The starting design was an 80-residue minibinder set against an N-acetyltransferase domain-containing protein from Pseudonocardiaceae; the sequence shown may be one domain of it. Structures and binding changes alike were computed, by a model that scores predicted interfaces; nothing was measured.

Target sequence: MKVDLVLVGENDKPVLANLLQLYLHDFAEIRFEALTPHGTYTYNYLDPYFTETATREAYFIMADGELVGFAMARSDVDNDGSWNVAEFFVVRARRRNGIARQAAMSLFARHPGVWTLNYDHVNKPAAVFWRSVAAGLIAEAELPDARTRLRFRAGR

Starting binder sequence: MKKKIKVESIVEAADGKRFTEEIEAEVDPYDREEMDRVINRIVREVVERVKKENGIDDDEELRVPKMKLLGLEGVKLGLR

The two are predicted to dock like this:
Amino acid sequence: MKVDLVLVGENDKPVLANLLQLYLHDFAEIRFEALTPHGTYTYNYLDPYFTETATREAYFIMADGELVGFAMARSDVDNDGSWNVAEFFVVRARRRNGIARQAAMSLFARHPGVWTLNYDHVNKPAAVFWRSVAAGLIAEAELPDARTRLRFRAGR
Amino acid sequence: MKKKIKVESIVEAADGKRFTEEIEAEVDPYDREEMDRVINRIVREVVERVKKENGIDDDEELRVPKMKLLGLEGVKLGLR
Repeated sequence: MKVDLVLVGENDKPVLANLLQLYLHDFAEIRFEALTPHGTYTYNYLDPYFTETATREAYFIMADGELVGFAMARSDVDNDGSWNVAEFFVVRARRRNGIARQAAMSLFARHPGVWTLNYDHVNKPAAVFWRSVAAGLIAEAELPDARTRLRFRAGR
Repeated sequence: MKKKIKVESIVEAADGKRFTEEIEAEVDPYDREEMDRVINRIVREVVERVKKENGIDDDEELRVPKMKLLGLEGVKLGLR
């Protein structure tokens, strides 16, 4: 199986927006979120990925040419040159066969160095997954709302 | 709206010795990107402070295995 990251262009922003809704719905059960009157979950950071492209990157995750998810990353969260996994999603039907791991490794390889990310404690598969890929762990923080932030080296 | 927070950090040197540091900051806890920025900055600051206070070489890689927010329990962070 070949996993590729494909940079999301502005013309494909509506596709990313649709995938974000699937992703946000996965969290609605564990983090109460109200729908807008238009039946959507609010996400405030979509547009910056198409206006601040020097520091924000969105990718479709492709497995053997099939769209299976997305990754959103941003750089320099405090002018330190680090990168942050802002959002990361693989559709439920494709959460086997190492797709997420290959996608994460490919993402880190695009920007070798220090990375950060957060995971929710109640999302146990995500906690296990992120800790397994963050092998060069530098820091770990217990945050309010039962989340953990990891800081690690990646992308060798 | 920004709020004052305290962050308690455990810093670990290469020899396994641990230090406890506490830093205050201001942050809007509902602005997910600002919160990430503040936490990332605090990691850097506590490492630099421990190095300076203990004569540790700038090139030594220190770890921050744990951070804890003090006084903001129940505040929802923008980590989505």

In the predicted complex, the binder's first helix lay across a charged face of the target. Binder E33 and D36 formed salt bridges with target arginines (R56 and R74; R74 and R149), while binder R44 reached target D78 and D80. Further along, binder V64 paired backbone to backbone with target I138 and E140, and binder M67 and L69 covered target A141, L143 and P144. At the binder's end, R80 rested on target L24 and F27.

Each step below made its edits on the best design so far, called the baseline.

### Step 1: N40Y + V75H

The N40Y + V75H variant's affinity for the target was predicted to decrease, so the starting design remained the baseline. In helix 1, binder N40 had touched target V77. Y40 covered V77, N118 and R149 and hydrogen-bonded to N118. Loop residue 75 made no lasting contact before or after. The added contacts do not explain the loss.

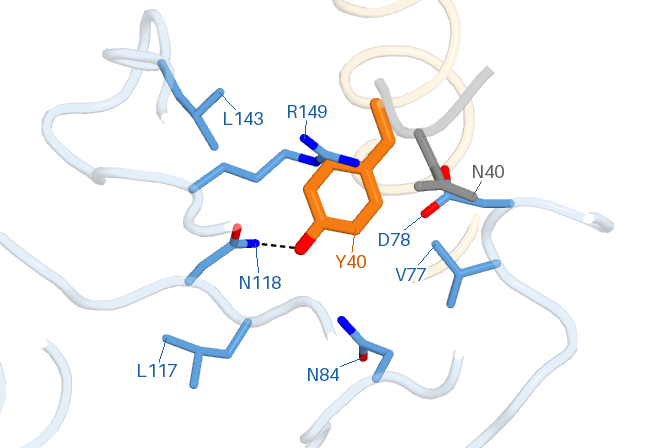
Close-up of N40Y, with the old side chain gray, the new one orange and target residues, including V77, N118 and R149, blue. Each close-up shows one of several predicted models, with close polar atoms joined by dashes; only those that persist from model to model count as bonds in the text.

### Step 2: V64R + M67I

V64R + M67I was predicted to weaken binding by a large margin, and neither edit was kept. Loop residue V64 had paired with the backbone of target I138 and E140 and covered A139; M67, on strand 3, had covered target A141. The variant gave no reliable pose, so its contacts cannot be read. One plausible reason is that a bulky, charged arginine suited the nonpolar surroundings of A139 poorly.

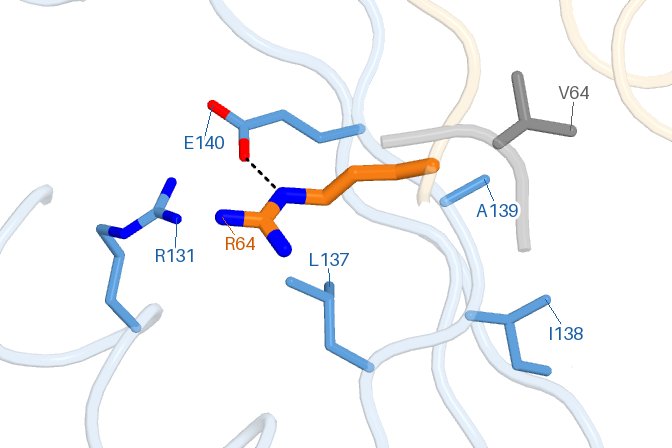
Close-up of V64R beside target I138, A139 and E140.

### Step 3: R32S + N40D

The R32S + N40D variant bound the target much better, probably, and both edits were carried forward. Both sit in helix 1. R32 had rested on target Y45 and hydrogen-bonded to it through its own backbone; S32 kept only slight contact. D40 replaced N40's touch on target V77 with a salt bridge to R149. The new negative charge beside a target arginine may have helped, though the step does not separate the two edits.

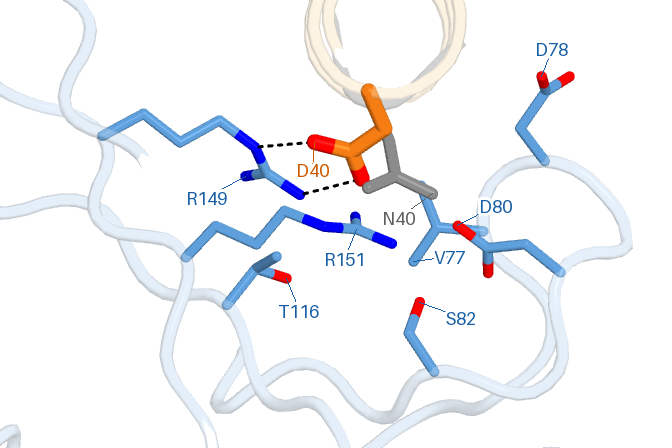
Close-up of N40D near target V77, R149 and R151.

### Step 4: D36N + L77I

Applied to the baseline, D36N + L77I was predicted to disfavor binding strongly, and it was dropped. In helix 1, D36 had bridged target R74 and R149. N36 kept the hydrogen bond to target N118 and the contact with R149 but, being uncharged, lost both salt bridges, a likely contributor. In the loop, I77 kept target D145 but lost L143 and P144. The unedited E33 also lost its contacts with target Y45, R56 and R74.

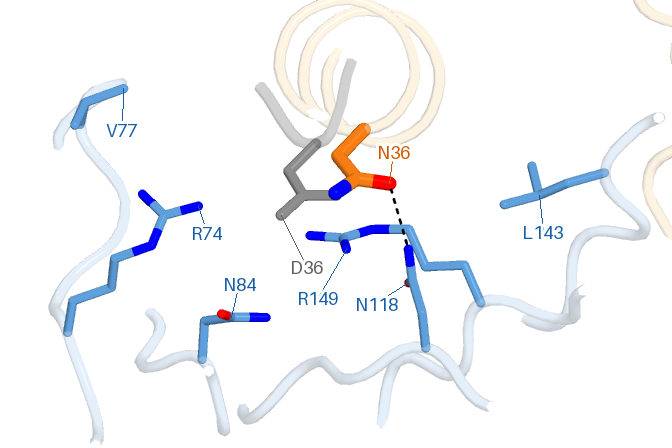
Close-up of D36N near target R74, N118 and R149.

### Step 5: E33R + R80E

The E33R + R80E variant was predicted to bind the target far worse, leaving the baseline unchanged. Helix residue E33 had bridged target R56; R33 placed like charge beside it. At the binder's end, R80 had bridged target E87 and covered L24, F27 and Y43. E80 gave these up, turning instead to target Y45, R56 and R74. The new salt bridges did not make up the loss, perhaps because R33 added repulsion in the same arginine cluster.

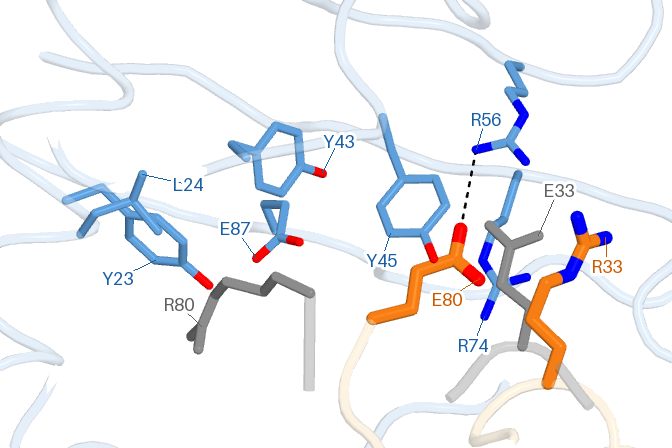
Close-up of E33R and R80E near target Y43, R56, R74 and E87.

### Step 6: R41K + R80K

The R41K + R80K variant's affinity for the target was predicted to decrease, and the baseline stood. Helix residue 41 went from resting on target D78 to grazing it. K80 kept a backbone pairing with target N44 and gained a hydrogen bond to the backbone of A86, but lost the salt bridge to E87 and the cover over L24, F27 and Y43. Positive charge alone, it seems, did not replace what arginine did here.

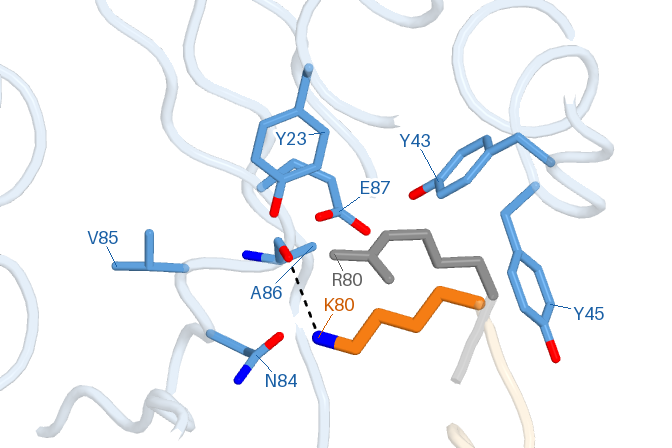
Close-up of R80K near target Y43, Y45, A86 and E87.

### Step 7: E33D + K66H

E33D + K66H was predicted to have no real effect on binding, and the baseline was retained. In helix 1, D33 exchanged the salt bridge with target R56 for one with R74, and contact with Y45 for contact with V77. On strand 3, H66 gained a hydrogen bond to target E142, where K66 had only grazed E140. Keeping an acid at 33 probably preserved much of its role.

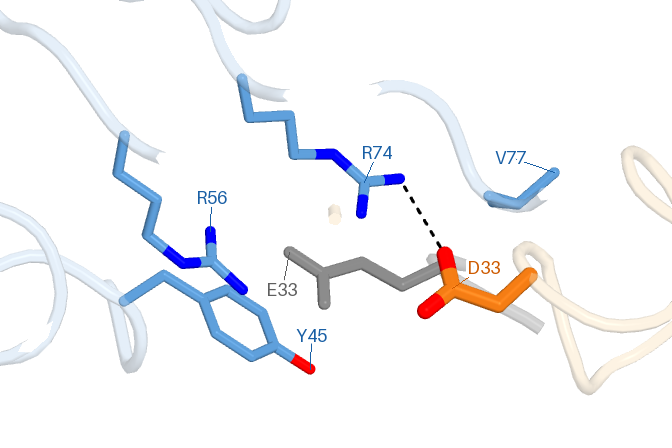
Close-up of E33D near target Y45, R56, R74 and V77.

### Step 8: V64F + M67V

The V64F + M67V variant bound the target worse, probably, and was not adopted. F64, in the loop, still covered target A139 but lost V64's backbone pairing with I138 and E140. On strand 3, V67 kept the pairing with target E142 but lost that with E140 and the cover over A141. The larger phenylalanine may have disturbed the close backbone pairing; the two edits cannot be told apart.

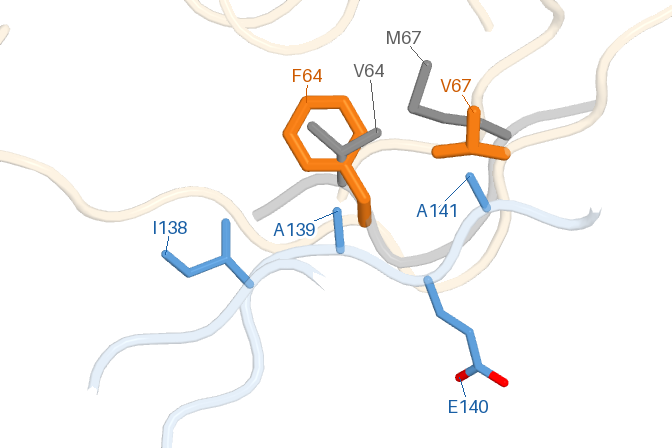
Close-up of V64F and M67V along target I138, A139, E140 and A141.

### Step 9: E33R + V75T

Applied to the baseline, E33R + V75T was predicted to disfavor binding strongly, and it was set aside. R33 lost the salt bridge with target R56 and sat close to both R56 and R74, all positively charged. Repulsion there is the likeliest reason. Loop residue V75 had only grazed target D145, and T75 made no lasting contact.

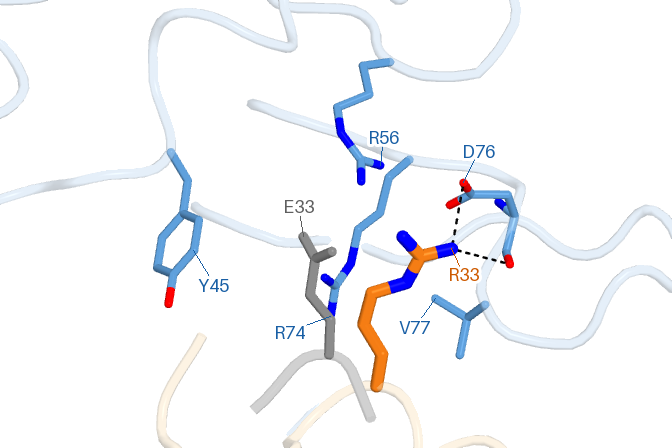
Close-up of E33R near target Y45, R56 and R74.

### Step 10: E33Q + R44Q

The E33Q + R44Q variant was predicted to bind the target far worse, so the baseline held. Both edits removed charge from helix 1. Q33 kept a faint contact with target Y45 but lost the bridge to R56; Q44 lost the salt bridges to target D78 and D80 and the hydrogen bond to D78's backbone. Losing charge pairs at both ends probably mattered, in shares unknown.

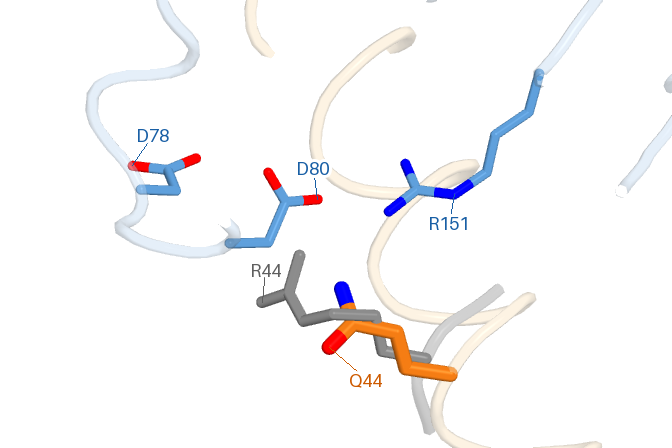
Close-up of R44Q near target D78, D80 and R151.

### Step 11: E33M + P65V

The E33M + P65V variant's affinity for the target was predicted to decrease sharply, and the baseline was unchanged. No trustworthy pose emerged, so the new contacts are unknown. E33 had bridged target R56, a bond that uncharged methionine cannot form, which may be part of the reason. Loop residue P65 had only grazed target E140.

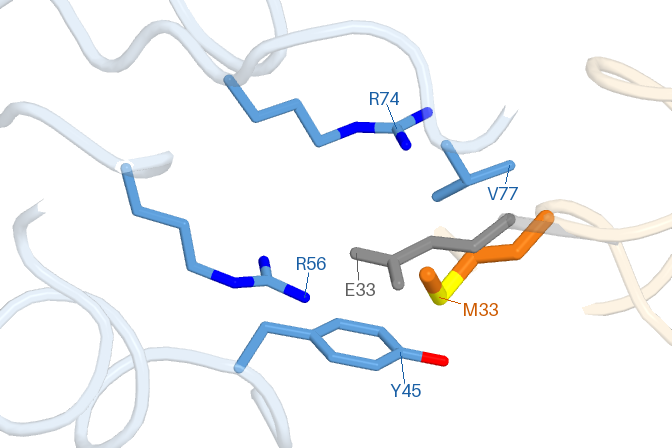
Close-up of E33M near target Y45, R56 and R74.

### Step 12: I39D + R44L

I39D + R44L was predicted to weaken binding greatly, and it was rejected. In helix 1, D39 still lay against target R149, as I39 had, with no salt bridge seen. L44 kept contact with target D80 but lost R44's salt bridges to D78 and D80. A nonpolar side chain facing two aspartates is a plausible fault, though I39D may have contributed.

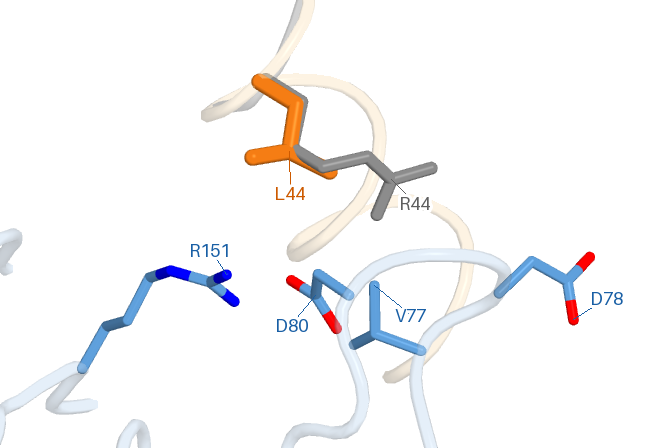
Close-up of R44L near target V77, D78 and D80.

### Step 13: S32M + G78P

The S32M + G78P variant bound the target better, probably, and both edits joined the baseline. In helix 1, M32 grazed target R147 as well as Y45. In the loop, P78 hydrogen-bonded through its backbone to target R147, which G78 had merely grazed. Elsewhere, D40 added a salt bridge to target R151, and L79 reached F27. These changes are modest, and the contacts do not show which edit mattered.

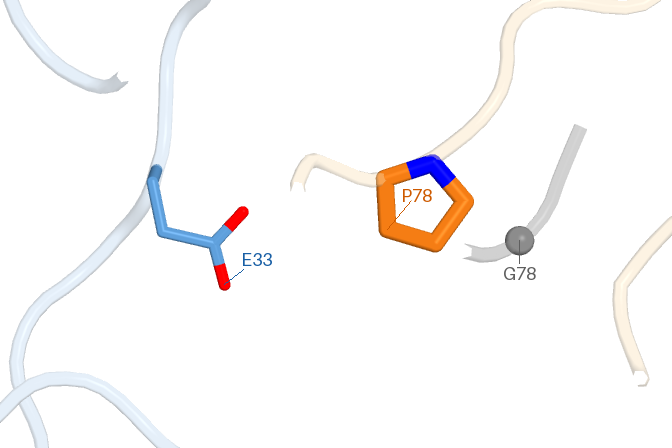
Close-up of G78P near target E33, with the old binder laid onto the new pose.

### Step 14: D40Y + V75W

Applied to the baseline, D40Y + V75W was predicted to disfavor binding strongly, and it was discarded. Y40 touched target D78, R149 and R151 but lost D40's salt bridges to both arginines. W75 made fuller contact with target P144 and D145 than V75 had. The whole pose shifted, and D36 exchanged target R74 for R147. Loss of the acid at 40 is a reasonable, unproven cause.

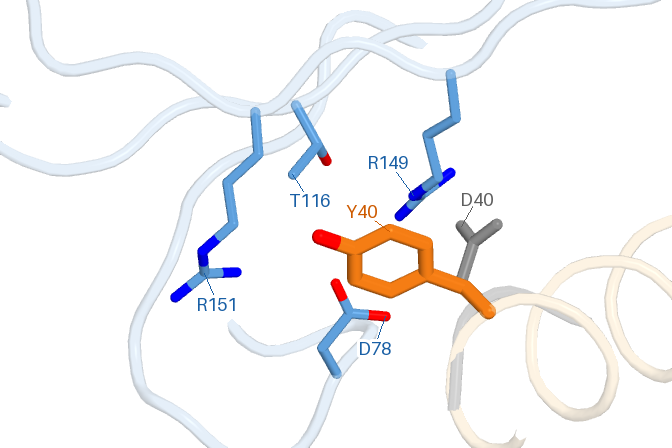
Close-up of D40Y near target D78, R149 and R151, with the old binder laid onto the new pose.

### Step 15: R44G + R80N

The R44G + R80N variant was predicted to bind the target worse, and the baseline stayed. G44, with no side chain to reach out, lost the salt bridges to target D78 and D80. N80 only grazed target N118, losing R80's hydrogen bond to Y23 and salt bridge to E87. E33 also lost target Y45, R56 and R74. Removing two positive charges that faced acids probably hurt.

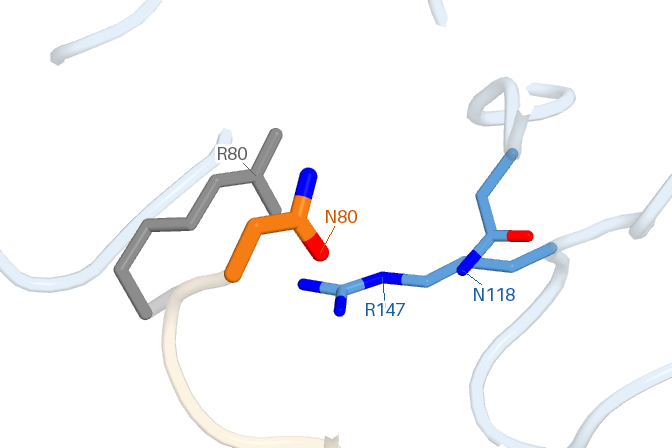
Close-up of R80N near target N118 and R147, with the old binder laid onto the new pose.

### Step 16: V43M + L79M

The V43M + L79M variant's affinity for the target was predicted to be maintained, so the baseline was kept. In helix 1, M43 still covered target A139 and also reached E140, A141 and R151. In the loop, M79 kept target F27 and E33 and added L24. Nonpolar character was preserved at both positions, which may be why little changed.

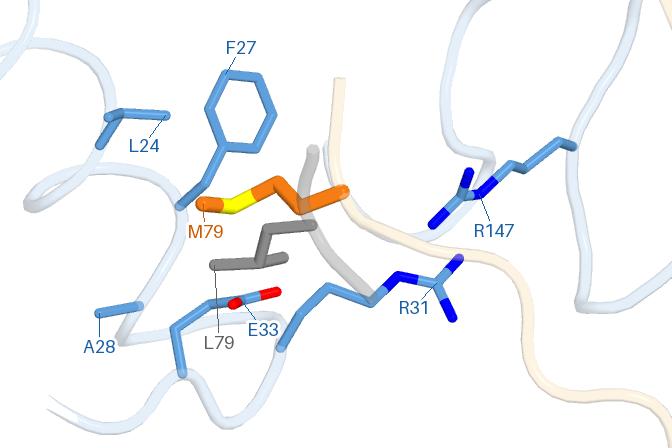
Close-up of L79M near target L24, F27 and E33.

### The final design

The best design was the baseline from step 13, which differs from the start by R32M, N40D and G78P. It was predicted to bind far better than the start.

Final binder sequence: MKKKIKVESIVEAADGKRFTEEIEAEVDPYDMEEMDRVIDRIVREVVERVKKENGIDDDEELRVPKMKLLGLEGVKLPLR

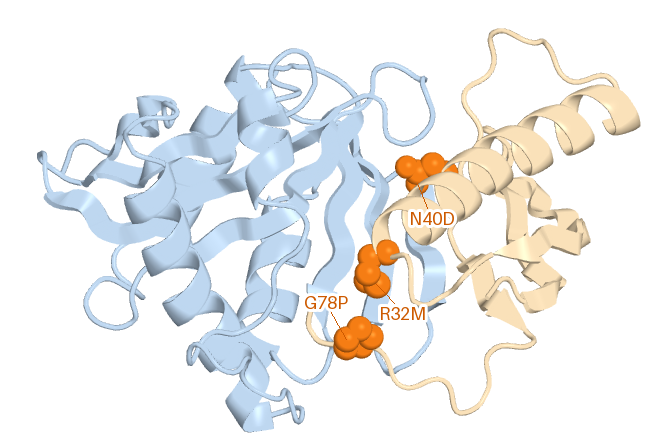
The whole final complex, with the target pale blue, the binder pale orange and the side chains that differ from the start as orange spheres.

### What this target wants from a binder

The predictions favor a helix whose charges mirror the target's. Binder positions 33, 36 and 40 face target arginines R56, R74, R149 and R151 and want acids. At 33, aspartate was tolerated alongside K66H, while arginine, glutamine and methionine all appeared in far weaker variants. At 40, aspartate came with the largest gain, and tyrosine with losses in both baselines.

Positions 44 and 80 want arginine, facing target D78 and D80, and E87. Every replacement tried at either one accompanied a loss, even lysine at 80.

Along target I138 to E142, the predictions favor valine at 64 and methionine at 67, which combine nonpolar cover with backbone pairing. Positions 43 and 79 seem to accept either their original residues or methionine.

What to avoid is positive charge at 33, lost charge at 36 or 44, and bulk or charge at 64. Extra contact is no substitute: tyrosine at 40 touched more of the target than asparagine, yet its variant was predicted to be weaker. Because every step paired two edits, these lessons rest on recurring patterns rather than on isolated effects, and the separate shares of R32S, N40D, S32M and G78P remain open.